# Substitutions in a minibinder against a bacterial 4Fe-4S domain protein

The target was the bacterial divergent 4Fe-4S mono-cluster domain-containing protein.

Target sequence: MKKAYEGKDVTVYFDSEVCIHSGHCVKSLPSVFDVKKRPWIEADGAEAEEVMRVIDGCPSGALSYERREANGTETSGT

Starting binder sequence: SNMYGLSVKEYIAALKEGAKRHPDFAKYIRKIIKELETMEDSDLEPVIRGFLVKLILALRNAKSKEEIKNFFRMRKDFMRIMFGVDVNL

Predicted complex (target, then binder):
């Protein structure tokens, strides 16, 4: 089951069953991924673009994300 | 049967059995146990639980020392960062 870690600009998801514990994320972005903290993921610990880039490099696919949408201005029902 | 829900004490007990079965790796396993002894059940984030489950299963299911060596080799950085252990295998 995935656990969600919400941030202002991005939500990070982690699946502990898929994780191979390579250490990629904790080495690459220790301000976001710190296995000694609770919670161990701070989604606001870096710019959202950097968080997404590091997660895209995750070798097992245990990490994923959902970008929070920019403020929507379209109202189609007027 | 859900090993992801074990207590700290239950993980420690399983790791002690793994260390008895695999004395060549006992020094690494005992360092993990020592870190766990400083923790409460609420300290077990999913990333830690996932590691412990996979380690315990590797120790139970390994058919050779080489399989356990490879488990630790693949996780050198995690071992160092989480447990302060340098894997030299």
């Amino acid at each position: 089951m995935k656990k969600a870690y919400e941030g202002k600009d991005v939500t990070v998801y982690f699946d502990s069953e898929v994780c191979i514990h390579s250490g990629h994320c904790v080495k690459s972005l220790p301000s976001v991924f710190d296995v000694k903290k609770r919670p161990w993921i701070e989604a606001d610990g870096a710019e959202a673009e950097e968080v997404m880039r590091v997660i895209d490099g995750c070798p097992s696919g245990a990490l994923s994300y959902e970008r929070r949408e920019a403020n929507g201005t379209e109202t189609s029902g007027t | 049967s859900n090993m992801y829900g074990l207590s700290v004490k239950e993980y420690i007990a399983a790791l002690k059995e793994g260390a008895k079965r695999h004395p060549d790796f006992a020094k690494y396993i005992r360092k993990i146990i020592k870190e766990l002894e400083t923790m409460e059940d609420s300290d077990l984030e999913p990333v830690i639980r996932g590691f412990l489950v996979k380690l315990i299963l590797a120790l139970r299911n390994a058919k050779s020392k080489e399989e356990i060596k490879n488990f630790f080799r693949m996780r050198k950085d995690f071992m160092r960062i989480m447990f302060g252990v340098d894997v030299n295998l």

Every structure and binding outcome described here was predicted by computation, and none was measured.

## Helices 3 and 4 and the loop before helix 3

The first candidate was p.Val47Ile + p.Ile81Tyr. In the starting binder, the initial baseline, Val47 of helix 3 lay against target Phe14, Val35 and Trp40 and made a backbone hydrogen bond to His21. Ile81 of helix 4 touched target Val26. The variant was predicted to keep about the same affinity, and the baseline stood. Ile47 preserved the valine's contacts, while Tyr81 also reached target Lys27. The site around position 47 seemed to accept a slightly larger aliphatic group.

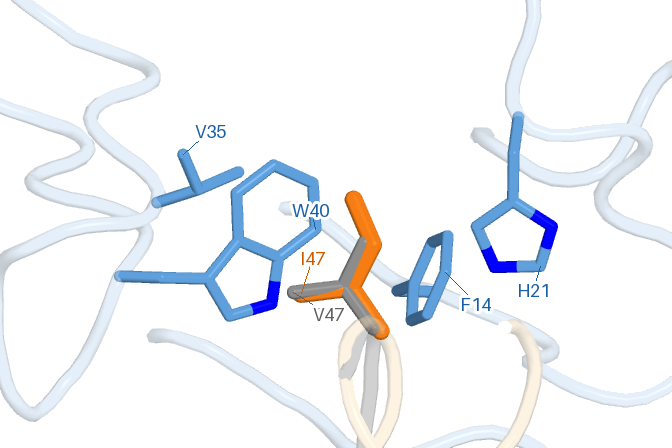
p.Val47Ile, with the old side chain in gray, the new one in orange, and target Phe14, His21, Val35 and Trp40 in blue. The close-ups each come from a single predicted structure, whose polar contacts are dashed; the description keeps to bonds found in a majority of the models.

The substitution p.Met82Ala shortened a helix 4 residue that rested on target Val35 and Lys36 and made a backbone hydrogen bond to Lys36. The prediction placed it far above the baseline, and it was carried forward. Ala82 kept the hydrogen bond without the packing, binder Phe78 gained contact with target Gly23, and binder Asp43 stopped packing against target Arg38. The long methionine may have prevented helix 4 from settling closely against the target.

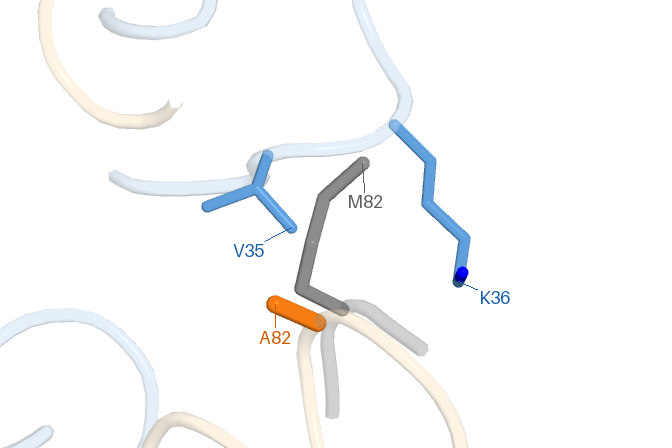
p.Met82Ala beside target Val35 and Lys36.

Next came p.Glu45Asp + p.Phe78Tyr. Binder Glu45, in the loop before helix 3, lay along target Arg38, Pro39 and Trp40 and hydrogen-bonded to the Trp40 backbone; Phe78 touched target His21 and Gly23. Following these substitutions, the target was expected to be bound far worse than by the baseline. No reliable pose emerged. A shortened reach at 45 or a buried hydroxyl at 78 could have been responsible.

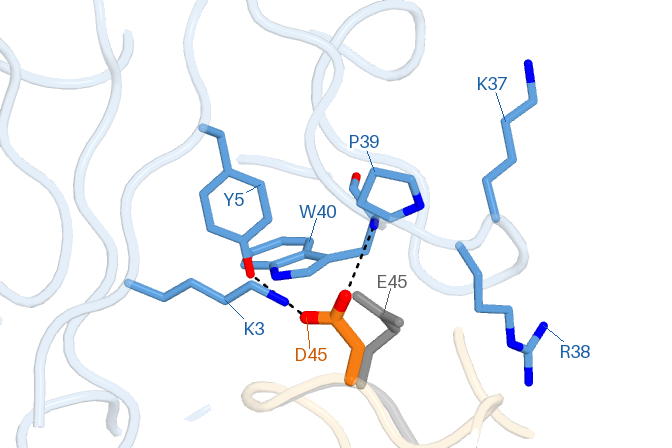
p.Glu45Asp near target Arg38, Pro39 and Trp40.

In p.Phe78Lys + p.Ile81Tyr, both changes fell on helix 4, where Phe78 met target His21 and Gly23, and Ile81 now met target Val26 and Lys27. Modelled binding was sharply down against the baseline, and the binder could not be placed with confidence. Tyr81 had been tolerated in the first candidate, so suspicion fell on the lysine, which put a charge where an aromatic ring had packed.

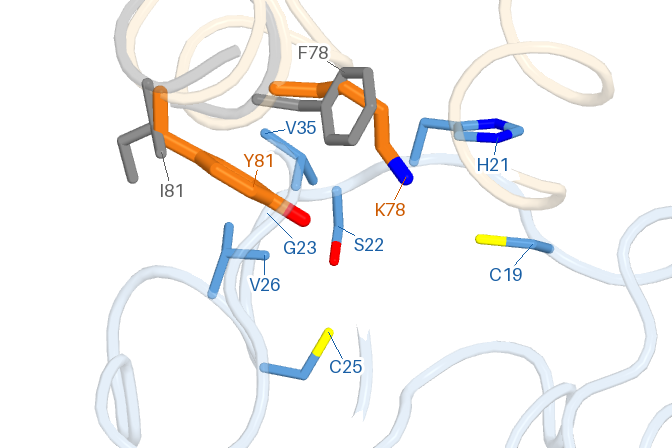
p.Phe78Lys + p.Ile81Tyr laid onto the earlier design's pose, near target His21, Gly23, Val26 and Val35.

The single substitution p.Phe51Leu replaced a helix 3 residue that leaned on target His21 and made a backbone hydrogen bond to it. The predicted interface was worse than the baseline's. Leu51 kept both interactions, and binder Phe78 reached target Val35, but binder Val47 lost Val35 and binder Glu45 lost its hydrogen bond to target Trp40. The cost may have come from these neighbouring shifts.

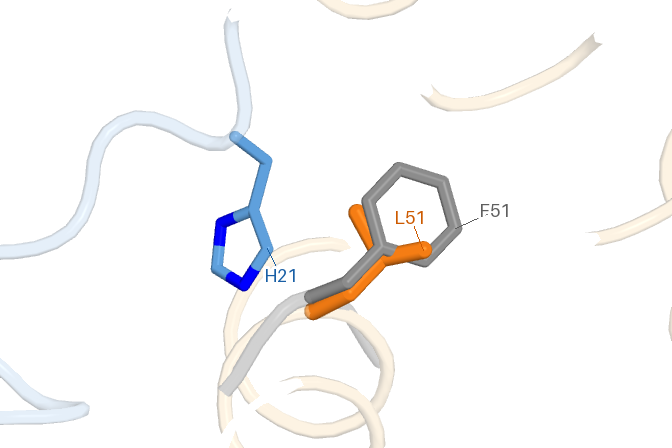
p.Phe51Leu beside target His21.

The pair p.Tyr4Val + p.Val47Arg altered Tyr4, a loop residue touching target Glu17, and Val47, seated among target Phe14, Val35 and Trp40. This variant was predicted to lose much of its affinity, and it gave no dependable pose. A long, charged arginine probably suited the nonpolar site poorly, although the effect of losing Tyr4 could not be separated.

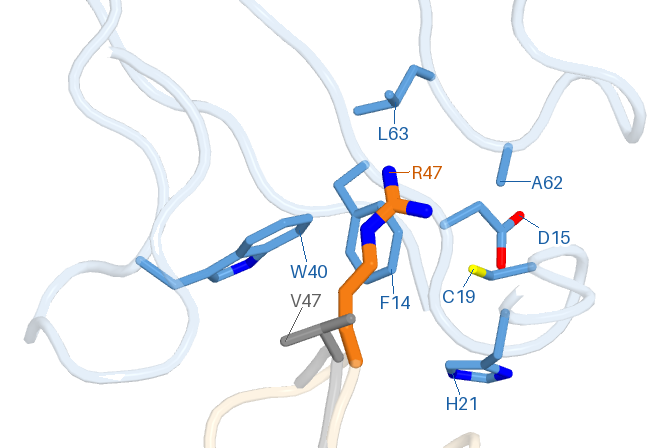
p.Val47Arg laid onto the earlier design's pose, near target Phe14, His21 and Trp40.

## The loop facing target Arg38 and Trp40

The candidate p.Glu45Pro + p.Phe71Trp changed the glutamate lying along target Arg38, Pro39 and Trp40, together with a helix 4 residue that had no consistent target contact. Computation ranked it above the baseline, and both substitutions were kept. Pro45 rested against Arg38 and Trp40 without the glutamate's hydrogen bond, and Trp71 still made no lasting contact. Binder Asp43 gained a backbone hydrogen bond to target Arg38, though binder Val47 lost target Val35 and binder Arg80 approached the like charge of target Lys27. Proline may have stiffened the loop in a useful shape, or tryptophan may have improved the binder's own packing.

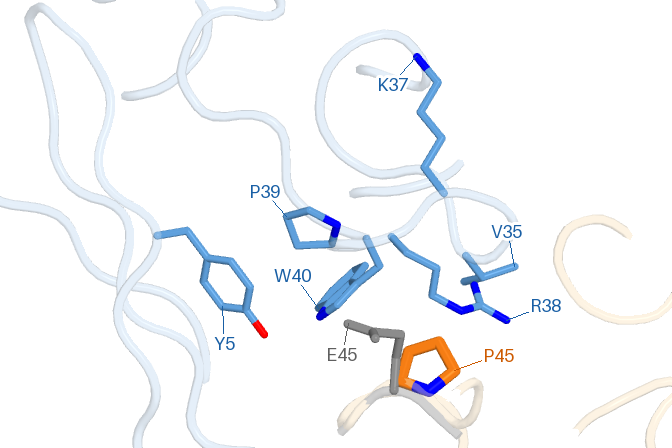
p.Glu45Pro near target Arg38, Pro39 and Trp40.

In the same loop, p.Asp43Ser + p.Pro45His replaced Asp43, with its backbone hydrogen bond to target Arg38, and Pro45, which touched target Arg38 and Trp40. After these changes, the target was predicted to be held far more weakly than by the baseline. No trustworthy pose was available to explain this. Losing the proline's rigidity, or the negative charge near Arg38, were both plausible causes.

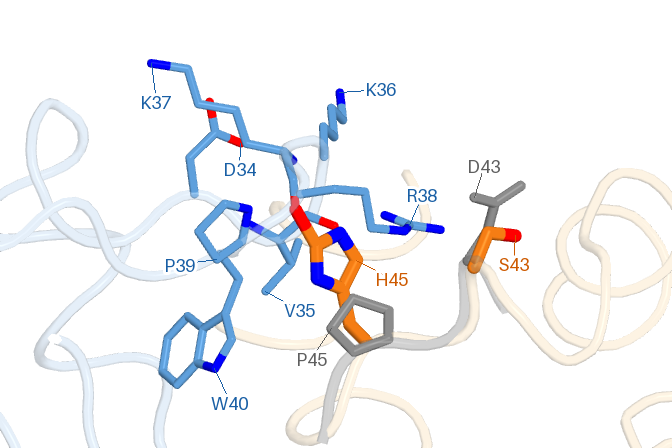
p.Asp43Ser + p.Pro45His near target Lys36, Arg38 and Trp40.

## Around target His21 and Phe14

The pair p.Phe51Asn + p.Phe78Leu exchanged two binder rings that lay against target His21, with Phe78 also touching Gly23. Computed binding fell far below the baseline, and the binder's placement became uncertain. Removing both rings, one in favor of a small polar amide, probably stripped too much nonpolar surface from around the histidine.

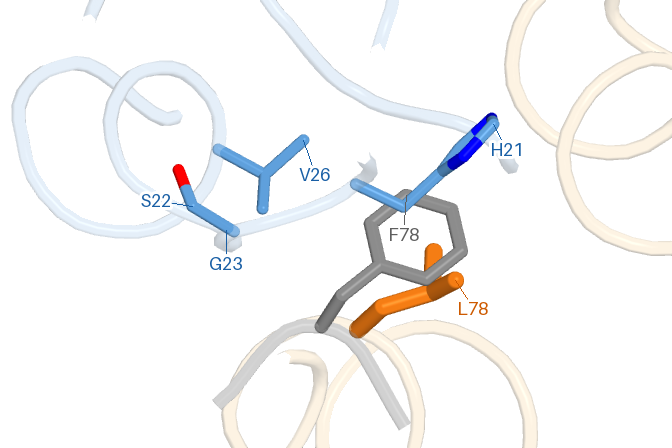
p.Phe78Leu laid onto the earlier design's pose, near target His21, Ser22, Gly23 and Val26.

With p.Phe51Tyr, a hydroxyl was added to the helix 3 ring adjoining target His21. The modelled interface came out worse than the baseline's. Tyr51 retained the packing and the backbone hydrogen bond, and binder Arg80 no longer sat close to target Lys27, so the contacts did not explain the decline.

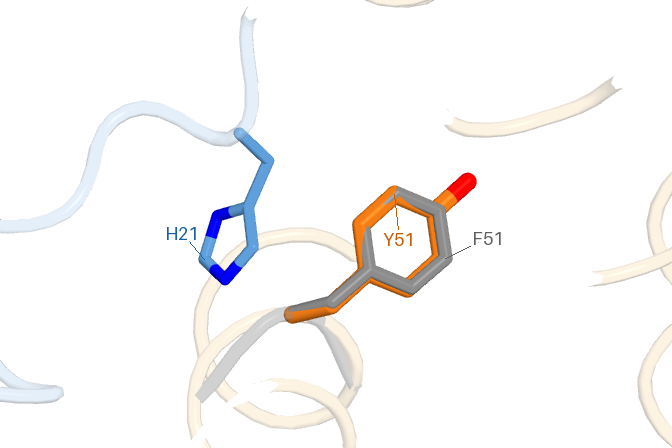
p.Phe51Tyr beside target His21.

The substitution p.Val47Tyr enlarged the residue that touched target Phe14 and Trp40 and made a backbone hydrogen bond to His21. The variant showed a large predicted loss of affinity and had no credible pose. Given that isoleucine had been accommodated, the likeliest reading was that the site could take an extra carbon but not a whole phenol ring.

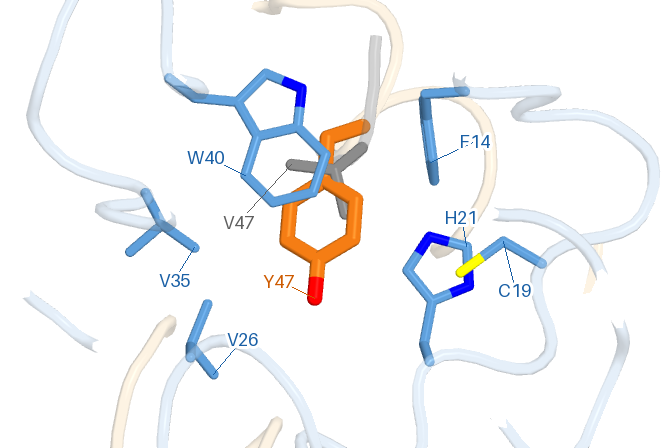
p.Val47Tyr among target Phe14, His21, Val35 and Trp40.

The candidate p.Phe51Leu + p.Met74Gln changed Phe51, against target His21, and Met74 of helix 4, which only grazed target His21 and Ser22. The prediction put it above the baseline, and it became the new baseline. Leu51 kept the His21 interactions, and Gln74 remained at the fringe. Binder Glu35 regained a salt bridge to target Lys36 seen in the starting design, and binder Phe78 reached target Val35. Leu51 alone had been unfavorable earlier, so its effect apparently depended on context: either Gln74, or the Pro45 and Trp71 acquired in between.

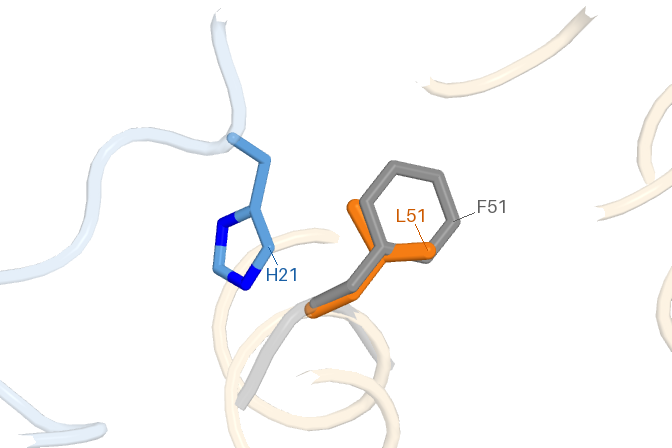
p.Phe51Leu next to target His21.

In p.Tyr4Ser + p.Phe78Leu, the outgoing residues were Tyr4, on target Glu17, and Phe78, now spanning target His21, Gly23 and Val35. Following this pair, the target was expected to be bound much less well than by the baseline. Ser4 made no persistent contact, and Leu78 reached only His21. Binder Lys54 came to rest on His21 and lost its hydrogen bond to the target Ser16 backbone. Both smaller side chains covered less of the target, and either could have caused the loss.

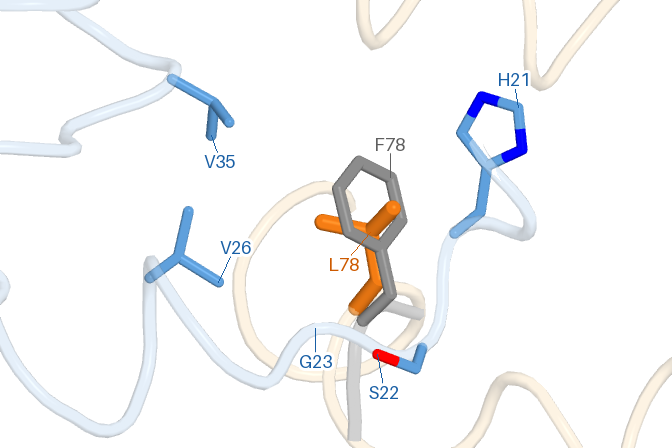
p.Phe78Leu near target His21, Gly23 and Val35.

The substitution p.Val47Thr swapped a methyl for a hydroxyl in the side chain touching target Phe14 and Trp40. Predicted binding was steeply down against the baseline. Thr47 kept the valine's contacts and even added a hydrogen bond to target His21. Since the two residues are nearly the same shape, polarity was the likely problem: the new bond may not have repaid the cost of taking a hydroxyl out of water.

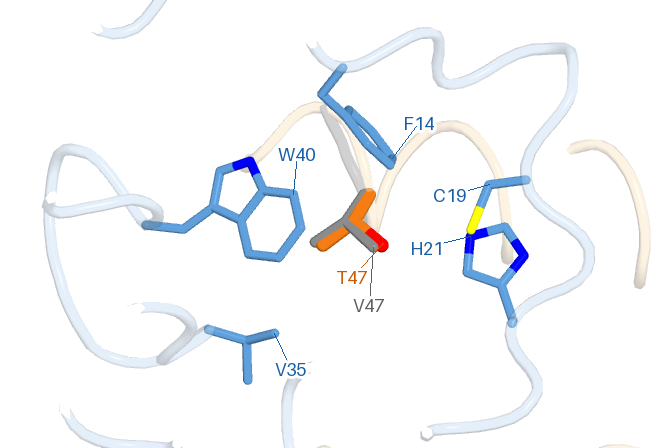
p.Val47Thr among target Phe14, His21 and Trp40.

With p.Gly50Phe, a ring was added to helix 3 where glycine had scarcely reached target Ser16 and His21. The computed interface was far worse than the baseline's. Phe50 lay on target Ser16 and Glu17, while binder Tyr4 lost Glu17. At target Arg38, binder Pro45 lost contact, Asp43 traded its backbone hydrogen bond for a salt bridge, and Ser42 gained a backbone hydrogen bond. The ring may have acted as a wedge that shifted the binder.

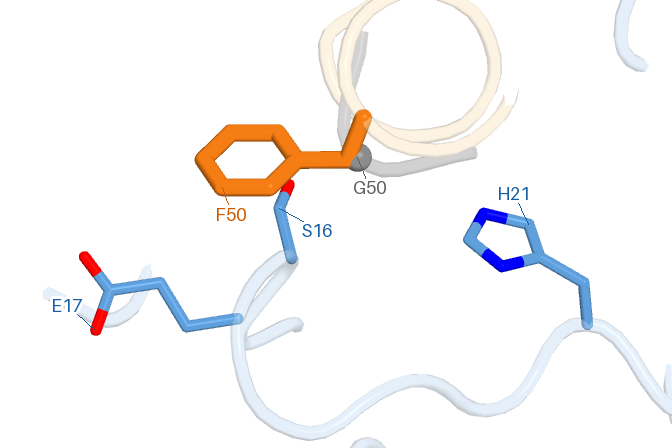
p.Gly50Phe near target Ser16, Glu17 and His21.

## The target loop from Lys36 to Trp40

The pair p.Pro45Lys + p.Val47Gly replaced two binder residues flanking target Trp40, with Pro45 also touching target Arg38 and Val47 touching target Phe14. The variant was predicted to lose affinity heavily, and no pose could be trusted. Lysine may have been repelled by Arg38, while glycine may have emptied the nonpolar site and loosened helix 3.

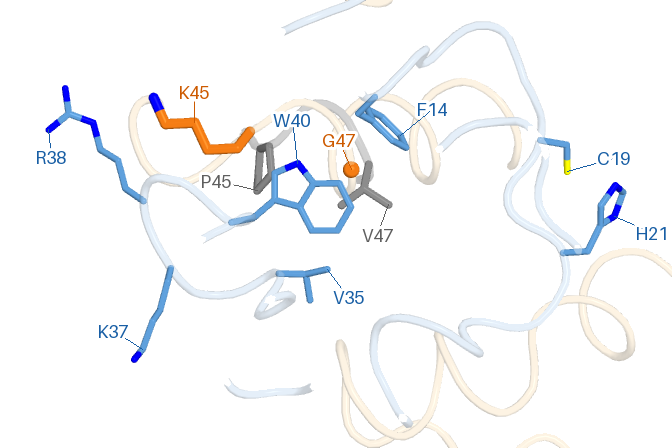
p.Pro45Lys + p.Val47Gly near target Phe14, His21, Arg38 and Trp40.

On helix 2, p.Glu35His replaced the glutamate that formed a salt bridge with target Lys36. Modelling placed it below the baseline. His35 had no stable target contact, and binder Ala82 also lost its backbone hydrogen bond to Lys36. The charge pair had probably helped to position that part of the target loop, a role a mostly neutral histidine would fill poorly.

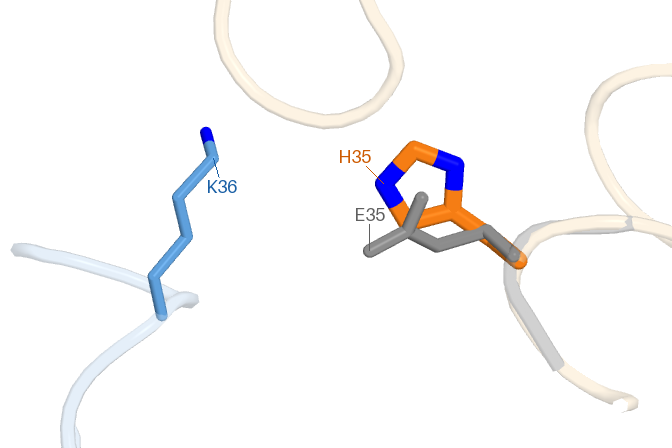
p.Glu35His near target Lys36.

## The whole interface

The best design carried p.Glu45Pro + p.Phe51Leu + p.Phe71Trp + p.Met74Gln + p.Met82Ala. It was predicted to bind far better than the starting design, with a confidently modelled interface.

Final binder sequence: SNMYGLSVKEYIAALKEGAKRHPDFAKYIRKIIKELETMEDSDLPPVIRGLLVKLILALRNAKSKEEIKNWFRQRKDFMRIAFGVDVNL

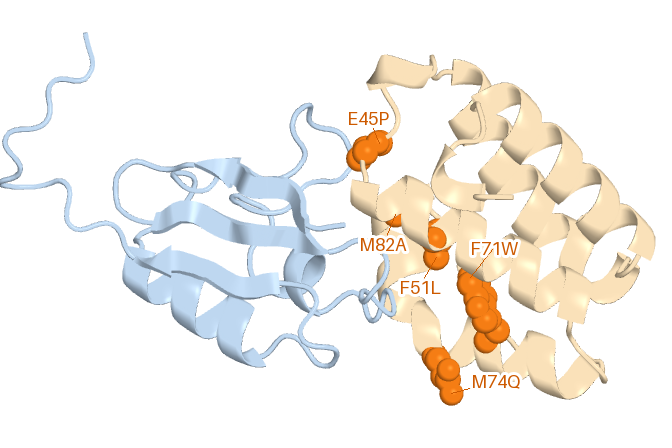
The final complex, with the target in pale blue, the binder in pale orange, and side chains that differ from the start as orange spheres.

The predictions favored a compact, nonpolar side chain at binder position 47, against target Phe14 and Trp40. Valine served and isoleucine appeared tolerable, whereas threonine and tyrosine were each very costly. Around target His21, they favored Phe78, although its replacements were only tested in pairs, and either phenylalanine or leucine at 51, depending on context. Small residues were preferred at 50 and 82, and proline at 45 accompanied a gain that it shared with Trp71.

The favored design also had polar anchors. Binder Glu35 and Asp77 paired with target Lys36 and Lys27, respectively, and binder Asp43 made a backbone hydrogen bond to target Arg38. Binder Lys54 hydrogen-bonded to the target backbone at Ser16, Glu17 and Cys19, as binder Arg75 did at Ile20. Of these, only Glu35 was tested alone. Overall, the predictions argued for keeping that acid, and against polarity or aromatic bulk at 47, a ring at 50 and a long side chain at 82, even where such residues offered extra contacts.